# A nanobody against a probable chorismate pyruvate-lyase

The target was a probable chorismate pyruvate-lyase from Piscirickettsiaceae.

Target sequence: MPDLTVQSLRQTLAQASWQPERLIQRVAPPDSLRPWLIDRGSLTQNLRRLCPNLSVAVMDEGEQRPTRQEARALQRAPMRRCWVRTVRLHCHGQTWVYARTVIPDLGPGNPWYSLKQLGNQPLGEVLFNTPNLIRSDFQLARVHSNAFARQSLFSNAGTPLLLTEVLTDTLAARL

Starting nanobody, numbered sequentially along the chain: EVQLVESGGGVVQPGGSLRLSCVASRIINDYDTVAWYRQTPGNQRDWLATIFPFNRTYYADSVKGRFTVSRDNAKNTVYLQMNSLRPEDTALYYCRDQFREYWGQGTLVTVSS

Backbone model:
């Protein structure tokens, strides 16, 4: 697949046909990719074993409108702005993952507030070190002929964070 | 160079059990991902099971409940415990370190009466 921009990634995810995890057969990923779409561990940590030089490039971050699908997943009004962070994970100059994080009401009282200072640090290292972390079941989608997205809601003290990860066809071909 | 070597295959009756071993020439630990596949003649390899870091495991529907993947880091080994074997489980079995793009020789399992 060609590299996505922030806007084309947003549009791709907004147009995707999202399925609950239990209906993964409707998404029809390659069998060997299936565990990677539903594993509840850190995707970034798992990928670093495949590519020790895996790097994070921040494509964009700031206050932005979520897609309607994202707002629905967060149970929020669609035009309310959220903190949105978009990154890509590279191995040897090839994009393996696009990640989009959406956090409503990200201010000083929000338990996710420290994520504003994340810089190029992978979200997974901070996220999976959070005590009392709750992760929802995944929503899954095919986003290109051989590329798939997973989406889940994290909760810290009842406060949501929505993470969407696109596993590119480049990554899928290695699995 | 790092090699994965499969062993433990053999002939077993339907309903029987076997334990396959996947031994690496380098240290395998809780941070490694290893997957098991099988292949019958004339067909592509089928994915069976994956073990992620910290022993998170996933199985193909055809083997779930009958096969169990595990690791023993002290022995540099990943196991595939196969129970309630059926004739359709007859195949050449492979393990794969997800860091490498090549396949080993495999170990043959034959399930017949």
């Amino acid at each position: 697949m060609p590299d996505l921009t922030v806007q084309s990634l947003r549009q791709t995810l907004a147009q995707a046909s999202w399925q609950p995890e239990r209906l993964i057969q409707r998404v029809a990923p390659p069998d060997s990719l299936r565990p990677w779409l539903i594993d509840r561990g850190s995707l970034t940590q798992n990928l670093r074993r495949l590519c020790p030089n895996l790097s994070v490039a921040v494509m964009d971050e700031g206050e932005q409108r979520p897609t309607r699908q994202e707002a629905r997943a967060l149970q929020r009004a669609p035009m309310r702005r959220c903190w949105v962070r978009t990154v890509r994970l590279h191995c040897h100059g090839q994009t393996w993952v696009y990640a989009r994080t959406v956090i409503p009401d990200l201010g000083p009282g929000n338990p996710w507030y420290s994520l504003k200072q994340l810089g190029n640090q992978p979200l997974g290292e901070v996220l999976f070190n959070t005590p009392n972390l709750i992760r929802s079941d995944f929503q899954l989608a095919r986003v290109h002929s051989n590329a798939f997205a997973r989406q889940s809601l994290f909760s810290n003290a009842g406060t949501p964070l929505l993470l969407t990860e696109v596993l590119t066809d480049t990554l899928a071909a290695r699995l | 160079e790092v090699q994965l070597v499969e062993s433990g295959g053999g002939v077993v009756q339907p309903g029987g059990s076997l334990r396959l071993s996947c031994v690496a020439s380098r240290i395998i630990n809780d941070y490694d991902t290893v997957a098991w596949y099988r292949q019958t003649p004339g067909n592509q390899r089928d994915w069976l099971a994956t073990i992620f870091p910290f022993n998170r495991t996933y199985y193909a529907d055809s083997v779930k409940g009958r096969f169990t993947v595990s690791r023993d880091n002290a022995k540099n080994t990943v196991y595939l415990q196969m129970n309630s074997l059926r004739p359709e489980d007859t195949a050449l079995y492979y393990c794969r370190d997800q860091f490498r793009e090549y396949w080993g020789q495999g170990t043959l399992v034959t399930v017949s009466s």

All structures and binding effects described here were predicted by computation, and none was measured in a laboratory.

1. Y31F, D32T and F52L together were predicted to weaken binding sharply. In the binder's CDR1, Y31 had rested against target R49 and made a backbone hydrogen bond to it, while D32 formed a salt bridge with the same arginine. In CDR2, F52 had lain against target P35, W36, D39 and N46. The candidate could not be placed reliably, and the loss of a charge and an aromatic ring may both have mattered.

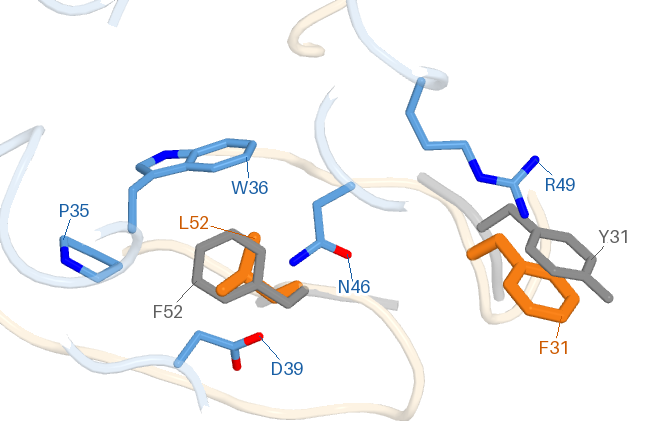
F52L and Y31F near target P35, W36, D39, N46 and R49, with old side chains gray, new ones orange and target residues blue. Only one of the repeated predictions is pictured each time, with dashes for its possible hydrogen bonds; the text goes by what most predictions agree on, which may be fewer bonds.

2. With T33G, P53E and F99Y, computed binding fell steeply. Glycine gave up the binder's faint CDR1 contact with target W36. E53 traded proline's contact with target N46 for a salt bridge to R49. In CDR3, Y99 kept target L50, reached W36 and R49, and hydrogen-bonded to N46. However, binder F52 lost target N46, and binder R56 no longer nestled against target D39, suggesting that the gains came with a disturbed CDR2.

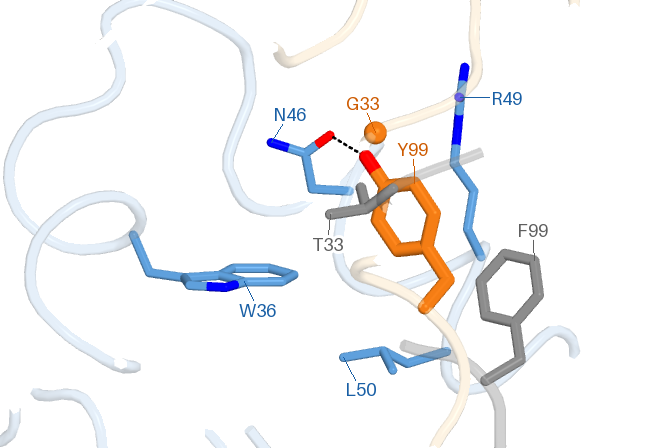
F99Y and T33G beside target W36, N46, R49 and L50.

3. R56K alone was predicted to weaken binding greatly. This CDR2 arginine had leaned on target D39 and formed a salt bridge with it. Lysine kept the charge, yet the candidate had no dependable pose. Arginine's reach and its flat guanidinium group, which can engage both oxygens of a carboxylate, probably counted as well.

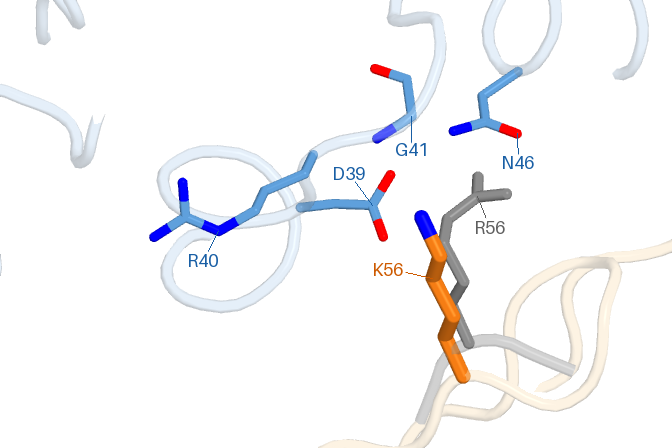
R56K near target D39, R40, G41 and N46.

4. The single swap F52Y sent computed binding far down. Tyrosine added only a hydroxyl to the ring that met target P35, W36, D39 and N46, but no convincing complex emerged. The site may have lacked room for that group, or a partner to repay its removal from water.

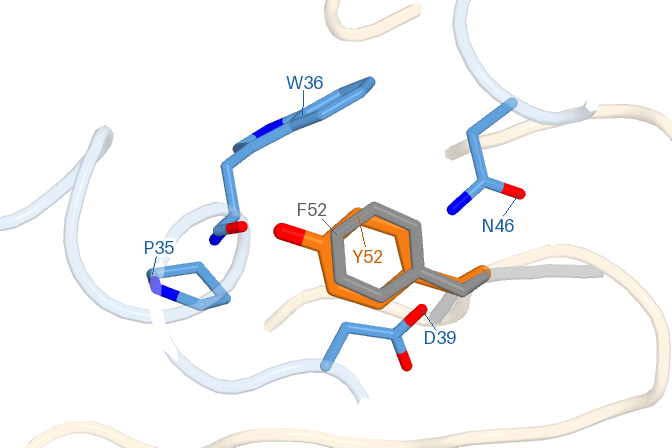
F52Y laid onto the incumbent's pose, with target P35, W36, D39 and N46.

5. Computed binding went down with Y59F, R96T and E101Y. In the binder's CDR3, Y101 replaced a salt bridge to target R174 with a hydrogen bond and close contact, and T96 lost a glancing touch on target R174 and L175. F59, in CDR2, gained a backbone hydrogen bond to target R34, but the framework's K64 also came near that arginine. The lost ion pair and the neighbouring positive charges were both plausible costs.

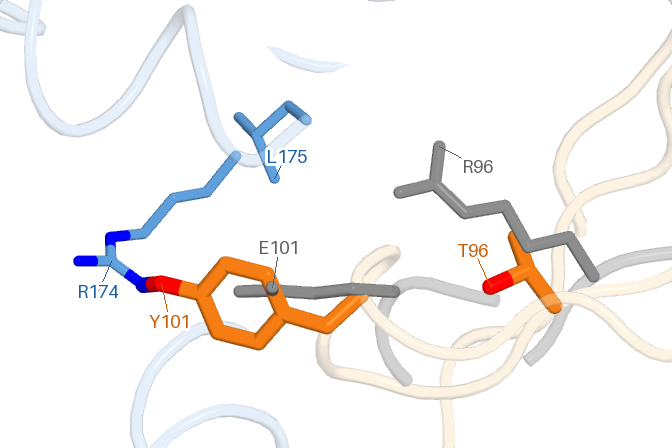
E101Y and R96T beside target R174 and L175.

6. D32E, F52W and Y58F were predicted to weaken binding severely, and left the pose uncertain. Binder Y58, in CDR2, had covered target P35, I38 and D39 and hydrogen-bonded to D39. Phenylalanine lacked the hydroxyl for such a bond, tryptophan enlarged the ring at 52, and glutamate lengthened the acid that had paired with target R49. Each swap looked conservative, but any could have spoiled the fit.

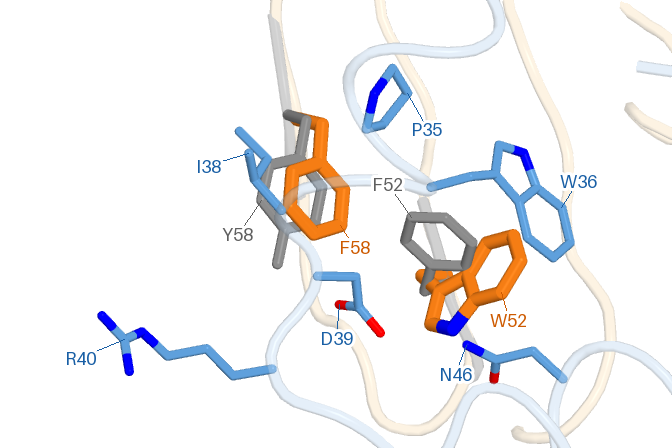
F52W and Y58F laid onto the incumbent's pose, with target P35, W36, I38, D39, R40 and N46.

7. A large drop in computed binding followed Y31L, Y58L and Y59E. The binder lost the rings that had met target R49 and the P35, I38 and D39 patch, while position 59 had held no lasting contact. With no trustworthy pose, the cause stayed open, although leucine at 58 could not have supplied tyrosine's flat face or hydroxyl.

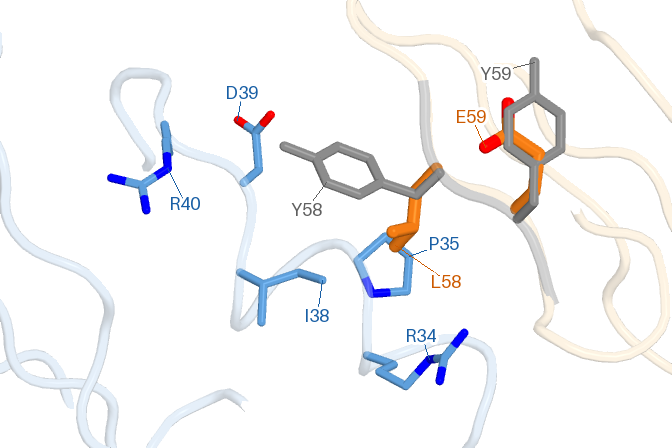
Y58L and Y59E laid onto the incumbent's pose, with target R34, P35, I38, D39 and R40.

8. R56Y by itself was predicted to weaken binding heavily, and the binder found no clear placement. A neutral ring could not form the salt bridge to target D39. Together with the lysine result, this suggested that the position needed both the charge and the shape of arginine.

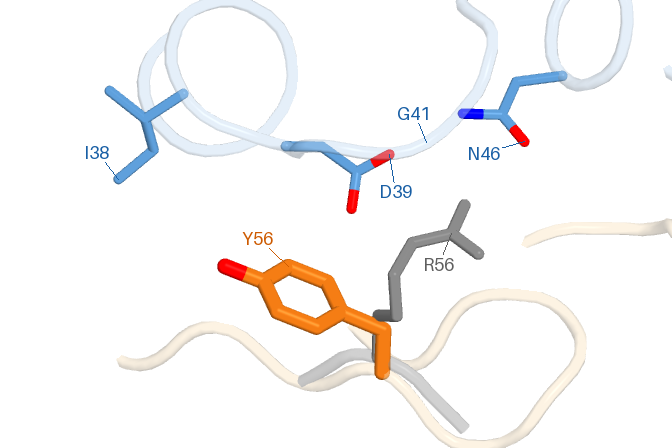
R56Y laid onto the incumbent's pose, with target I38, D39, G41 and N46.

9. Computed binding plunged with F52T, P53Y and Y58D. These swaps removed both CDR2 rings that had rested on target P35, along with the proline that touched target N46. The new arrangement was unresolved, but in the old one an aspartate at 58 would have sat near target D39, where repulsion was likely.

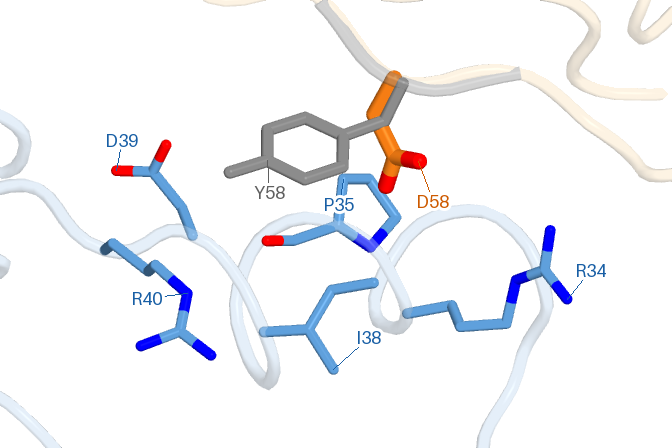
Y58D laid onto the incumbent's pose, with target R34, P35, I38, D39 and R40.

10. Y31Q, Q98H and E101D were predicted to strengthen binding, and this candidate became the incumbent. Binder Q31 kept the backbone hydrogen bond to target R49 but lost tyrosine's packing. In CDR3, H98 only grazed target L50, where glutamine had also brushed R174 and L175, and the shorter D101 lost the salt bridge to target R174. These contacts did not explain the gain.

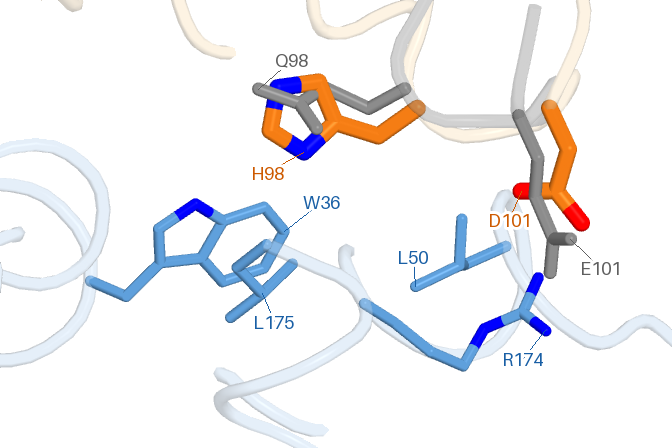
Q98H and E101D near target W36, L50, R174 and L175.

11. Adding T33I raised computed binding again, and the swap was carried forward. In the incumbent, binder T33 had rested on target W36 alone. Isoleucine extended that contact to target N46 and R49, and binder H98 settled against target L50. The larger, nonpolar side chain probably filled space between the tryptophan ring and the carbon portions of its neighbours.

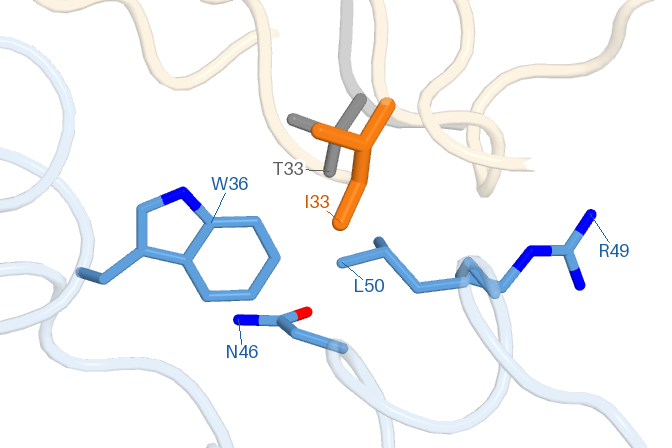
T33I among target W36, N46, R49 and L50.

12. Q31Y, H98I and D101Y were predicted to weaken binding by a wide margin. Binder Y31 met target R49 much as Q31 now did. H98 had by then been lying against target L50 and L175, whereas I98 merely skimmed L50. D101 had formed a salt bridge with target R174 in the incumbent's model, which tyrosine exchanged for a hydrogen bond and packing. The CDR3 losses offered the likelier explanation, though neither swap was tested alone.

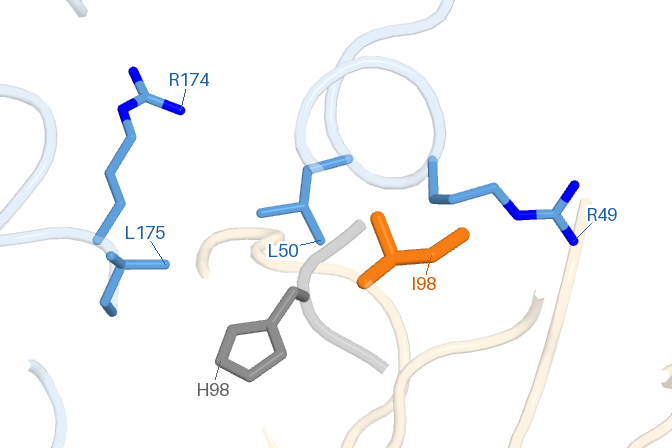
H98I near target R49, L50, R174 and L175.

13. With N29D, F52I and Y58S, computed binding went far down and no reliable pose remained. Binder N29, in CDR1, had only brushed target R49. Any attraction from an acid there was presumably outweighed by removing the two rings that spanned target P35 and D39.

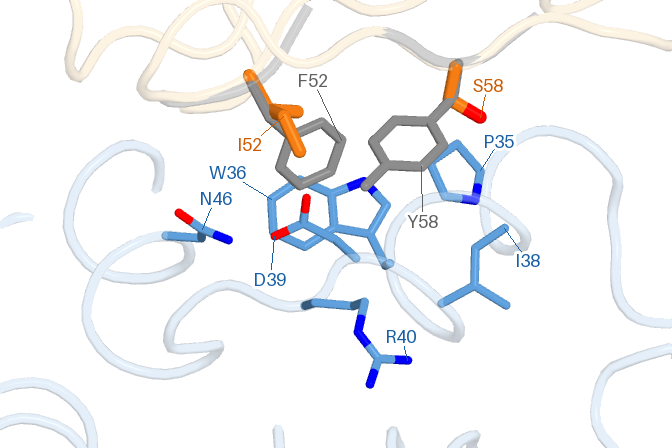
F52I and Y58S laid onto the incumbent's pose, with target P35, W36, I38, D39, R40 and N46.

14. Computed binding went up with Q31E, F99I and R100T, giving a new incumbent. Binder E31 retained glutamine's contacts with target R49 and added a salt bridge. I99 kept target L50, let go of target R49 and P52, and made a backbone hydrogen bond to target R174. T100 lightly touched that arginine, where R100 had made no steady contact. Binder H98 also gained hydrogen bonds to target R174, and binder I33 reached target L50. Better charge matching and a reseated CDR3 may both have helped.

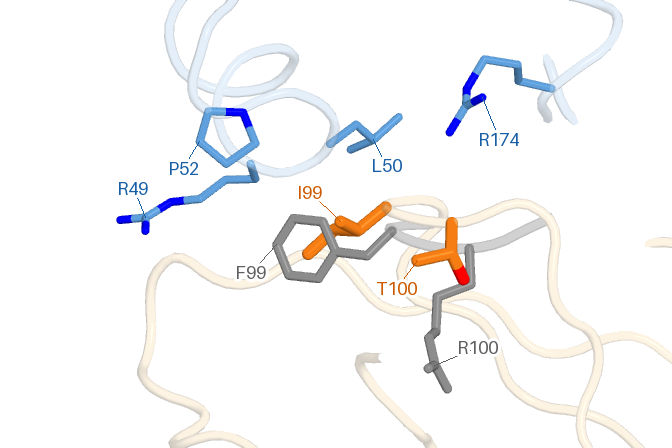
F99I and R100T near target R49, L50, P52 and R174.

15. I33V, F52I and R56Q were predicted to weaken binding drastically. Valine shortened the binder side chain that had touched target W36, N46, R49 and L50, isoleucine removed the ring over target P35, and glutamine could not keep the salt bridge to target D39. The model gave no credible placement to tell these effects apart.

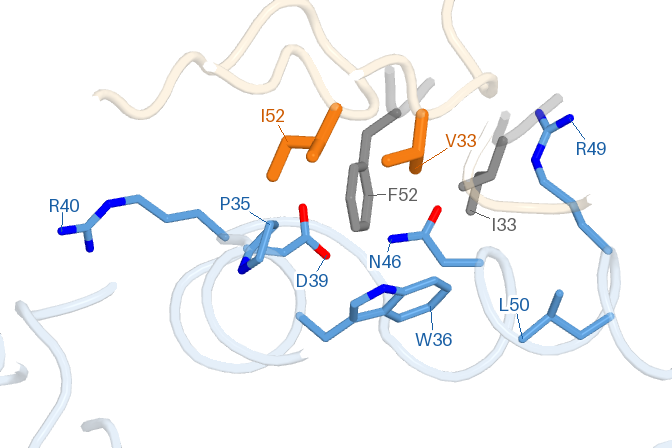
F52I and I33V near target P35, W36, D39, R40, N46, R49 and L50.

The best design was candidate 14, which differed from the start by Y31E, T33I, Q98H, F99I, R100T and E101D. Its interface was modelled with confidence, and its predicted binding was far stronger than the starting nanobody's.

Final sequence: EVQLVESGGGVVQPGGSLRLSCVASRIINDEDIVAWYRQTPGNQRDWLATIFPFNRTYYADSVKGRFTVSRDNAKNTVYLQMNSLRPEDTALYYCRDHITDYWGQGTLVTVSS

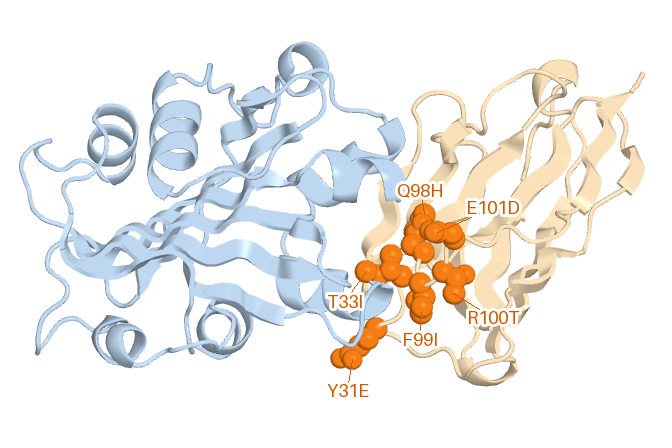
The whole final complex, with the target pale blue, the binder pale orange and side chains that differ from the start as orange spheres.

The predictions favored keeping the binder's CDR2 anchors: phenylalanine at 52 against target P35, W36, D39 and N46, arginine at 56 paired with target D39, and tyrosine at 58 over target P35 and I38, hydrogen-bonded to D39. Even the close substitutes F52Y and R56K were best avoided, while the case for Y58 rested on combined swaps. Framework W47, which met target D31, S32 and P35, was never varied.

In CDR1, the predictions favored nonpolar bulk at 33, where isoleucine gave the only gain traced to a single swap. On evidence from grouped swaps, they also favored glutamate at 31 facing target R49, histidine at 98 and isoleucine at 99 against target L50, and an acid rather than tyrosine at 101 beside target R174.